The target is a bacterial four helix bundle protein.

Target sequence: MTTIVNAPIDLRDRTLIFAKDIIKFVKPIQTDLLTRSITSQLLRAATSIGANFIEAKNASSKRDFRNKVFISKKEASETMYWLQLCEEFSSNPELLRLQKECKEIILILQKIVTTLKT

Starting minibinder sequence: MSKKERLKFLLEELIALVRQNLPDDPEYRKRLRELAAETERALDDYNAAVPDGDSDEEWITLITKYHDLAWAAEMILA

All structures and outcomes here are computed rather than measured, with each effect judged by comparing the scores of predicted interfaces.

## Candidate 1

Q: The binder's Trp71, on helix 3, rests against the target's Glu104, Leu107 and Ile108. How does valine in its place compare with the starting design, our first reference?

A: It scores above the start and becomes the reference. Val71 touches target Leu107, Ile108 and Lys111, and binder Asp68 gains a salt bridge to target Arg14. A compact aliphatic group probably fits here better than a ring.

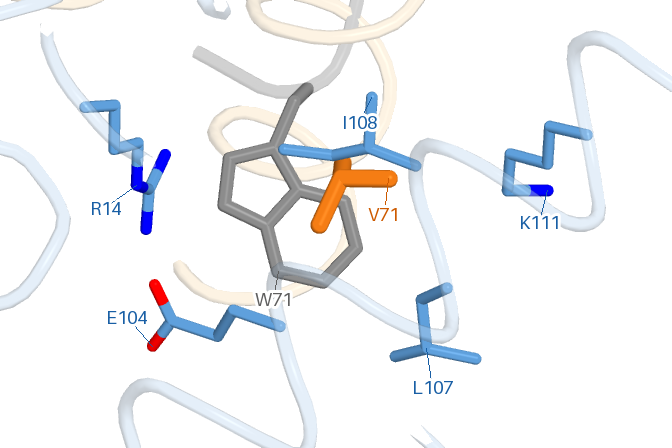
Valine (orange) in place of binder Trp71 (gray), with target Arg14, Glu104, Leu107, Ile108 and Lys111 in blue. Throughout, dashed lines are the polar contacts of just the one model drawn; the discussion ignores those that don't recur across predictions.

## Candidate 2

Q: What follows from glutamine in place of Glu57, a binder helix 3 residue with no steady target contact?

A: The score hardly moves, and the reference stays. Gln57 hydrogen-bonds to the backbone of target Lys57, perhaps merely replacing a bond to water.

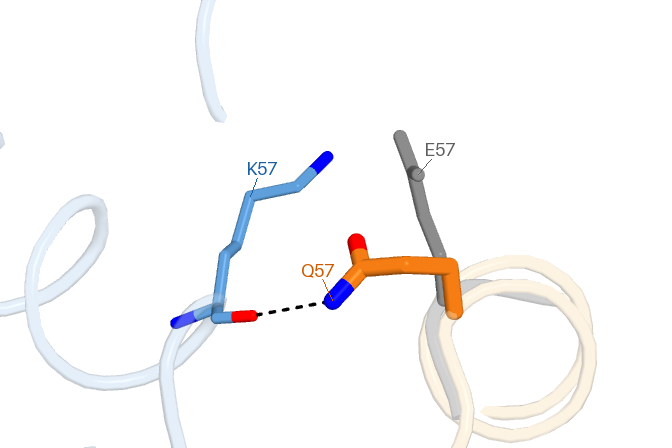
Glutamine in place of binder Glu57, with target Lys57.

## Candidate 3

Q: Ser55, in a binder loop, hydrogen-bonds to the target's Ala59 backbone and touches its Ser61. What does isoleucine in its place do?

A: It is predicted to stabilize the complex greatly and is carried forward. Ile55 lies along target Ala59, Ser60, Ser61 and Lys62, while binder Asp52 gains a hydrogen bond to the target's Lys62 backbone. Covering this target loop seems worth more than serine's bond.

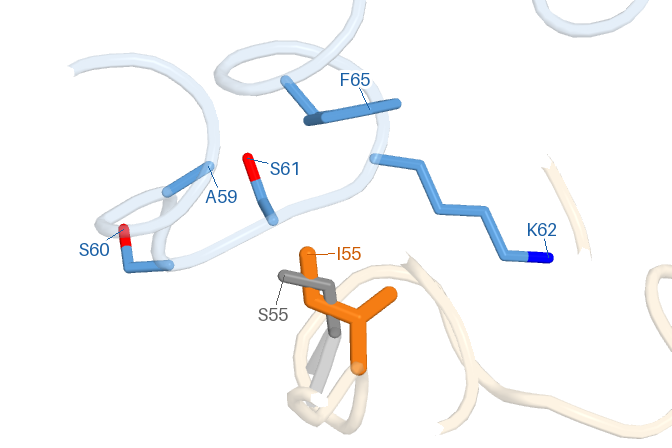
Isoleucine in place of binder Ser55, with target Ala59 through Lys62 and Phe65.

## Candidate 4

Q: Ile15, on binder helix 1, has no lasting contact with the target. How does phenylalanine fare in its place?

A: It scores about level with the reference and is not kept. The ring reaches target Ala7 and Pro8, but this contact may be too peripheral to matter.

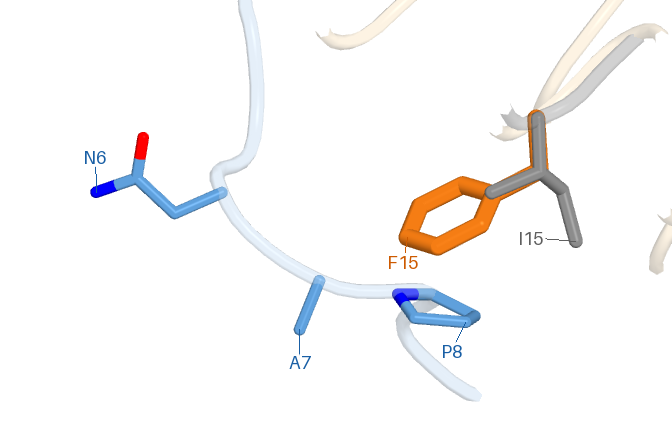
Phenylalanine in place of binder Ile15, with target Asn6, Ala7 and Pro8.

## Candidate 5

Q: The binder's loop residue Asp52 pairs backbone to backbone with target Lys62, and its side chain hydrogen-bonds to the target backbone at Lys62 and Arg63. What about tyrosine in its place?

A: It underperforms in silico, so Asp52 stays. Tyr52 keeps the backbone pairing and leans on both residues, but loses the side-chain bonds. A carboxylate is a good acceptor for backbone amides, a role the ring probably cannot fill.

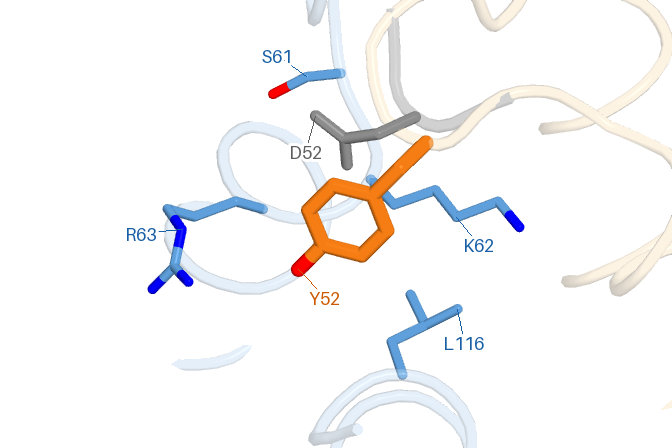
Tyrosine in place of binder Asp52, with target Ser61, Lys62 and Arg63.

## Candidate 6

Q: In the reference, Ile76 on binder helix 3 has no steady target partner. Does methionine in its place matter?

A: The score is essentially unchanged, and isoleucine remains. Met76 only grazes target Met1, probably burying little surface.

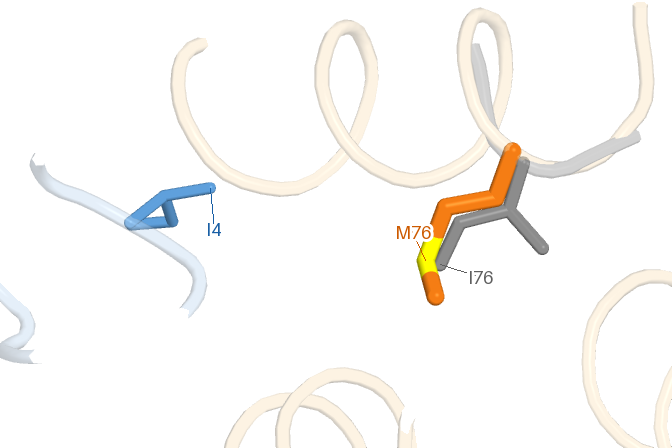
Methionine in place of binder Ile76, with target Ile4.

## Candidate 7

Q: Asp68, on binder helix 3, forms a salt bridge with target Arg14 and touches target Ile108. What is the effect of valine in its place?

A: This candidate scores far above the reference and replaces it. Val68 nestles among target Ile9, Leu11 and Ile108, and binder Lys65 and Leu69 now meet Ile9 too. Holding a charge against this hydrophobic patch likely costs more than the salt bridge returns.

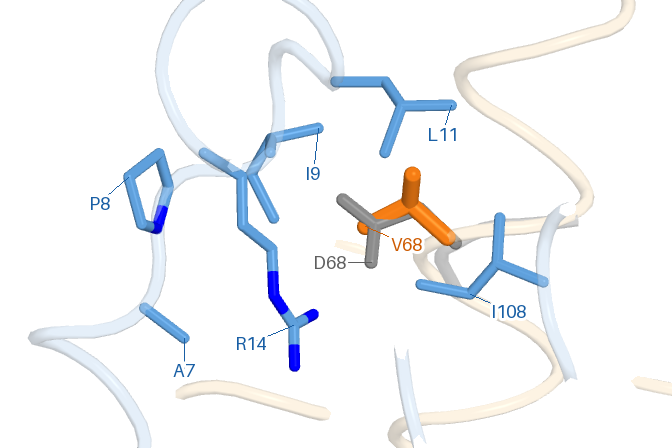
Valine in place of binder Asp68, with target Ile9, Leu11, Arg14 and Ile108.

## Candidate 8

Q: Binder Asp52 still bonds to the target backbone at Lys62 and Arg63. How does tyrosine in its place fare in the new reference?

A: It is again inferior by the score and is dropped. Tyr52 makes the same trade of side-chain hydrogen bonds for surface contact, suggesting that those bonds matter with or without binder Val68.

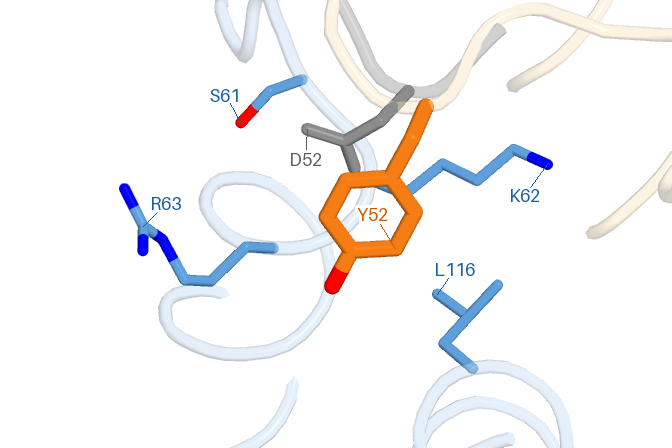
Tyrosine in place of binder Asp52, with target Lys62, Arg63 and Leu116.

## Candidate 9

Q: Arg19, on binder helix 1, brushes target Val5 and Ile9. What happens with glutamine in its place?

A: The result is a near tie, and the reference stands. Gln19 has no steady target contact, so arginine's faint ones presumably contribute little.

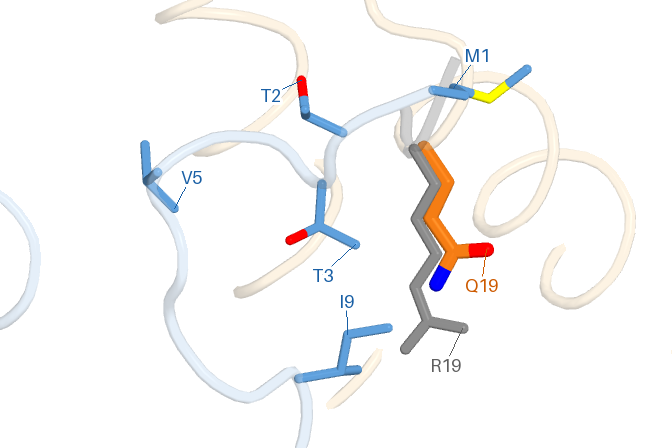
Glutamine in place of binder Arg19, with target Met1, Thr2, Thr3, Val5 and Ile9.

## Candidate 10

Q: Leu43, on binder helix 2, just reaches target Thr115. What does phenylalanine in its place do?

A: It scores much like the reference and is set aside. Phe43 sits more fully against Thr115. Binder Ile63 gains contact with target Leu116 while binder Thr64 loses target Ile112, so the changes may cancel.

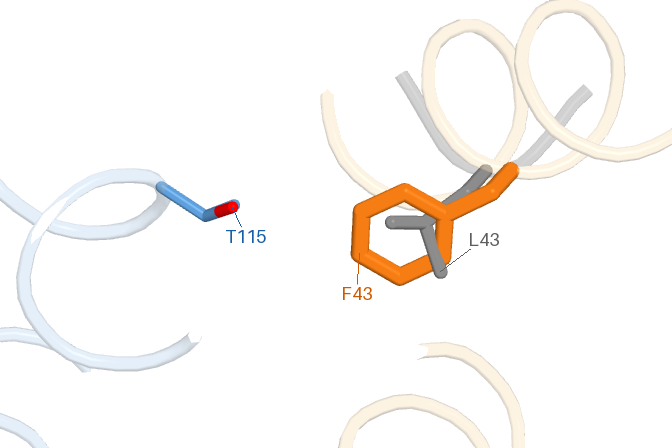
Phenylalanine in place of binder Leu43, with target Thr115.

## Candidate 11

Q: Binder Val71 touches target Leu107, Ile108 and Lys111. How does histidine in its place compare?

A: It is predicted to destabilize the complex, so valine stays. His71 keeps Leu107 and Ile108 and hydrogen-bonds to target Glu104, but loses Lys111. Like tryptophan, it reaches Glu104 instead of Lys111, supporting the idea that rings fit this spot less well.

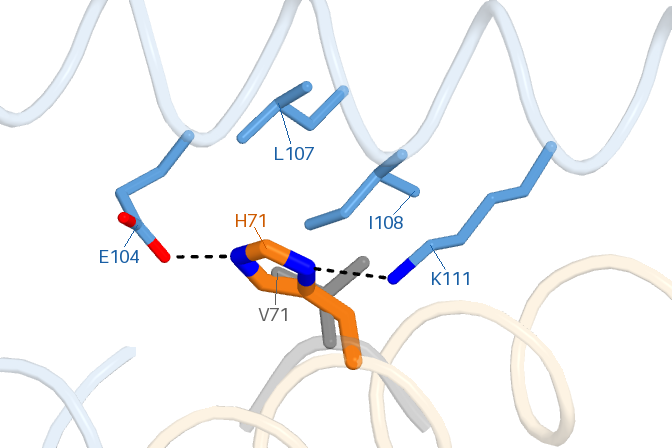
Histidine in place of binder Val71, with target Glu104, Leu107, Ile108 and Lys111.

## Candidate 12

Q: Binder Ile55 lines the target from Ala59 to Lys62. What follows from tyrosine in its place?

A: It scores below the reference and is not adopted. Tyr55 hydrogen-bonds to the target's Ala59 backbone and touches its Ala59, Ser61 and Lys62, while binder Thr64 gains target Leu11. Both tyrosine and serine miss target Ser60, so isoleucine's advantage may lie in its shape.

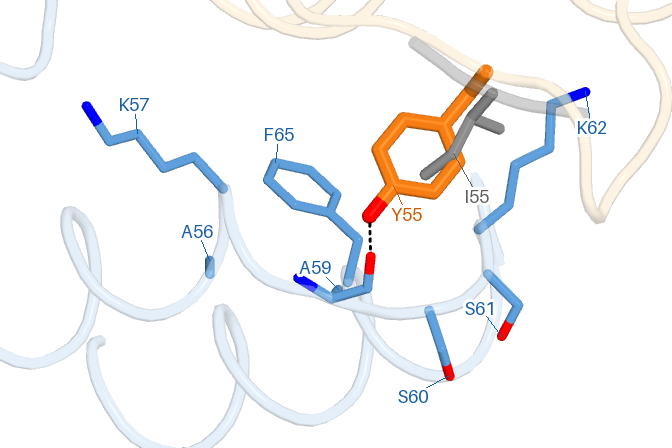
Tyrosine in place of binder Ile55, with target Ala59 through Lys62.

## Candidate 13

Q: What about glutamate in place of Ala49, a binder helix 2 residue without steady target contact?

A: The score is about the same, and alanine remains. Glu49 finds no partner either, and a new contact between binder Ala72 and target Ile4 brings no evident benefit.

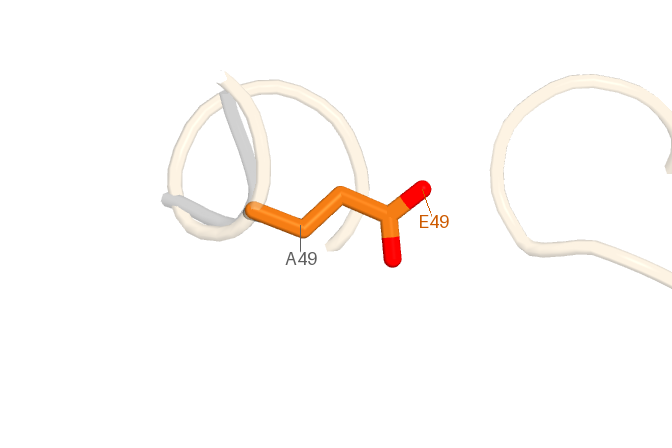
Glutamate in place of binder Ala49, with no target residue close enough to draw.

## Candidate 14

Q: Leu22, in a binder loop, makes no persistent target contact. How does lysine in its place fare?

A: It performs on a par with the reference, which is retained. Lys22 also stays off the target, probably leaving its charge in solvent.

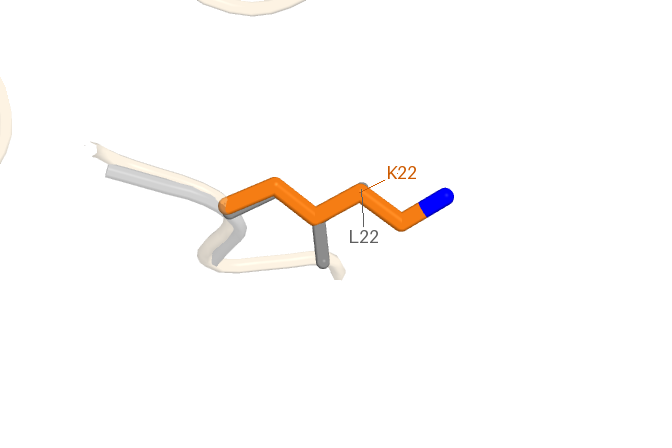
Lysine in place of binder Leu22, with no target residue near enough to show.

## Candidate 15

Q: Binder Asp52 holds the target backbone at Lys62 and Arg63. What does glutamate in its place do?

A: The substitution is neutral by the score, and Asp52 stays. Glu52 keeps the backbone pairing and the bond to Arg63, while its side chain now rests against Lys62. Set beside tyrosine, this suggests that the carboxylate matters more than its exact reach.

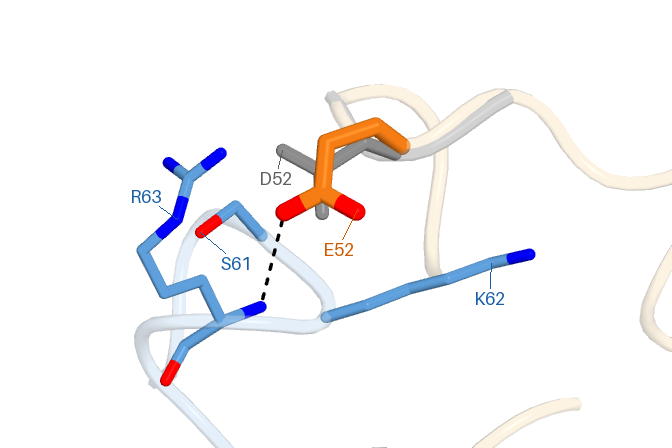
Glutamate in place of binder Asp52, with target Ser61, Lys62 and Arg63.

## Candidate 16

Q: Asn47, on binder helix 2, hydrogen-bonds to target Lys62 through both backbone and side chain. What happens with phenylalanine in its place?

A: It underperforms in silico and is discarded. Phe47 keeps the backbone bond and touches target Lys62, Thr115 and Leu116, and binder Thr61 gains a hydrogen bond to target Lys57. However, the side-chain bond is gone, binder Val50 and Ile55 no longer rest on target Lys62 and Ala59 respectively, and binder Asp52 loses its bond to target Arg63. The ring probably unsettles the neighboring binder loop.

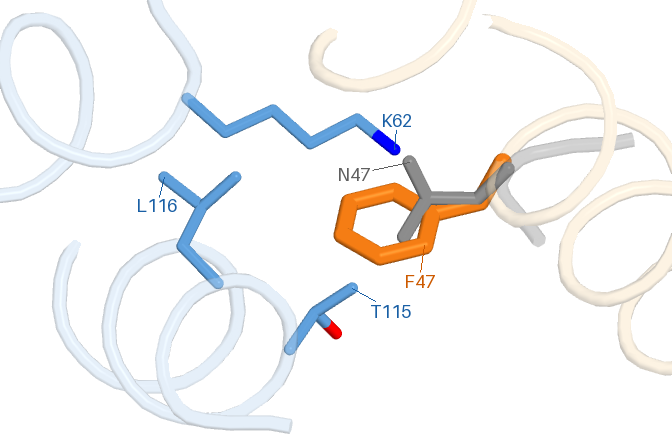
Phenylalanine in place of binder Asn47, with target Lys62, Thr115 and Leu116.

## Candidate 17

Q: Pro51, in a binder loop, skims target Lys62. What is the effect of aspartate in its place?

A: The score shows no clear change, and proline stays. Asp51 likewise only grazes Lys62, apparently forming no salt bridge. Binder Arg19 gains a hydrogen bond to the target's Val5 backbone, to no evident effect.

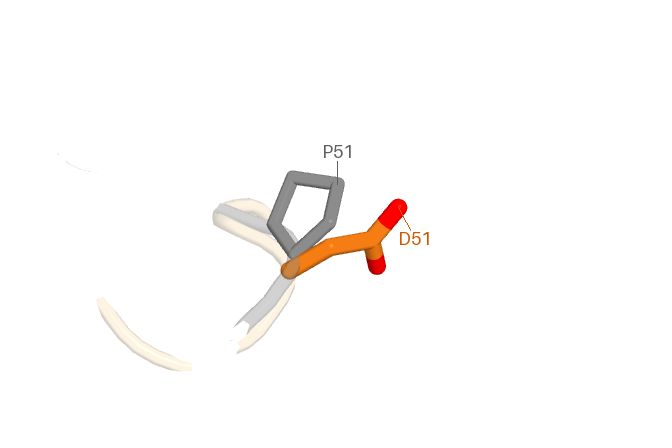
Aspartate in place of binder Pro51, with no target residue close enough to draw.

## What the target wants

The best design is candidate 7, which scores far above the start and carries valine in place of Trp71, isoleucine in place of Ser55 and valine in place of Asp68.

Final sequence: MSKKERLKFLLEELIALVRQNLPDDPEYRKRLRELAAETERALDDYNAAVPDGDIDEEWITLITKYHVLAVAAEMILA

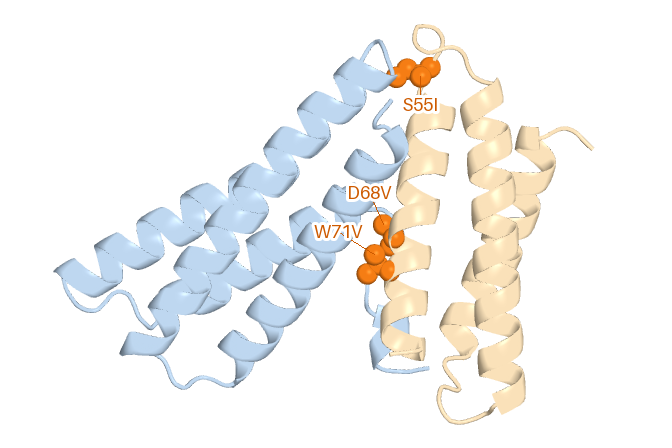
The final complex, with the target pale blue, the binder pale orange and the side chains that differ from the start as orange spheres.

The predictions favor branched aliphatic side chains at three binder positions: Val68 against target Ile9, Leu11 and Ile108; Val71 against target Leu107, Ile108 and Lys111; and Ile55 along target Ala59 to Lys62. Around target Lys62 and Arg63 they favor hydrogen-bonding partners, namely binder Asn47 and either aspartate or glutamate at position 52.

In the confidently modelled final interface, binder Trp59, Ile60 and Thr64 also surround target Phe65, binder His67 hydrogen-bonds to target Thr115, and binder Glu74 forms a salt bridge with target Lys111. No candidate tests these positions.

The predictions disfavor the aromatic side chains tried at binder positions 47, 52, 55 and 71, as well as serine at 55 and aspartate at 68, even where these offer a hydrogen bond or salt bridge. Substitutions at positions with little or no target contact leave the score about where it is.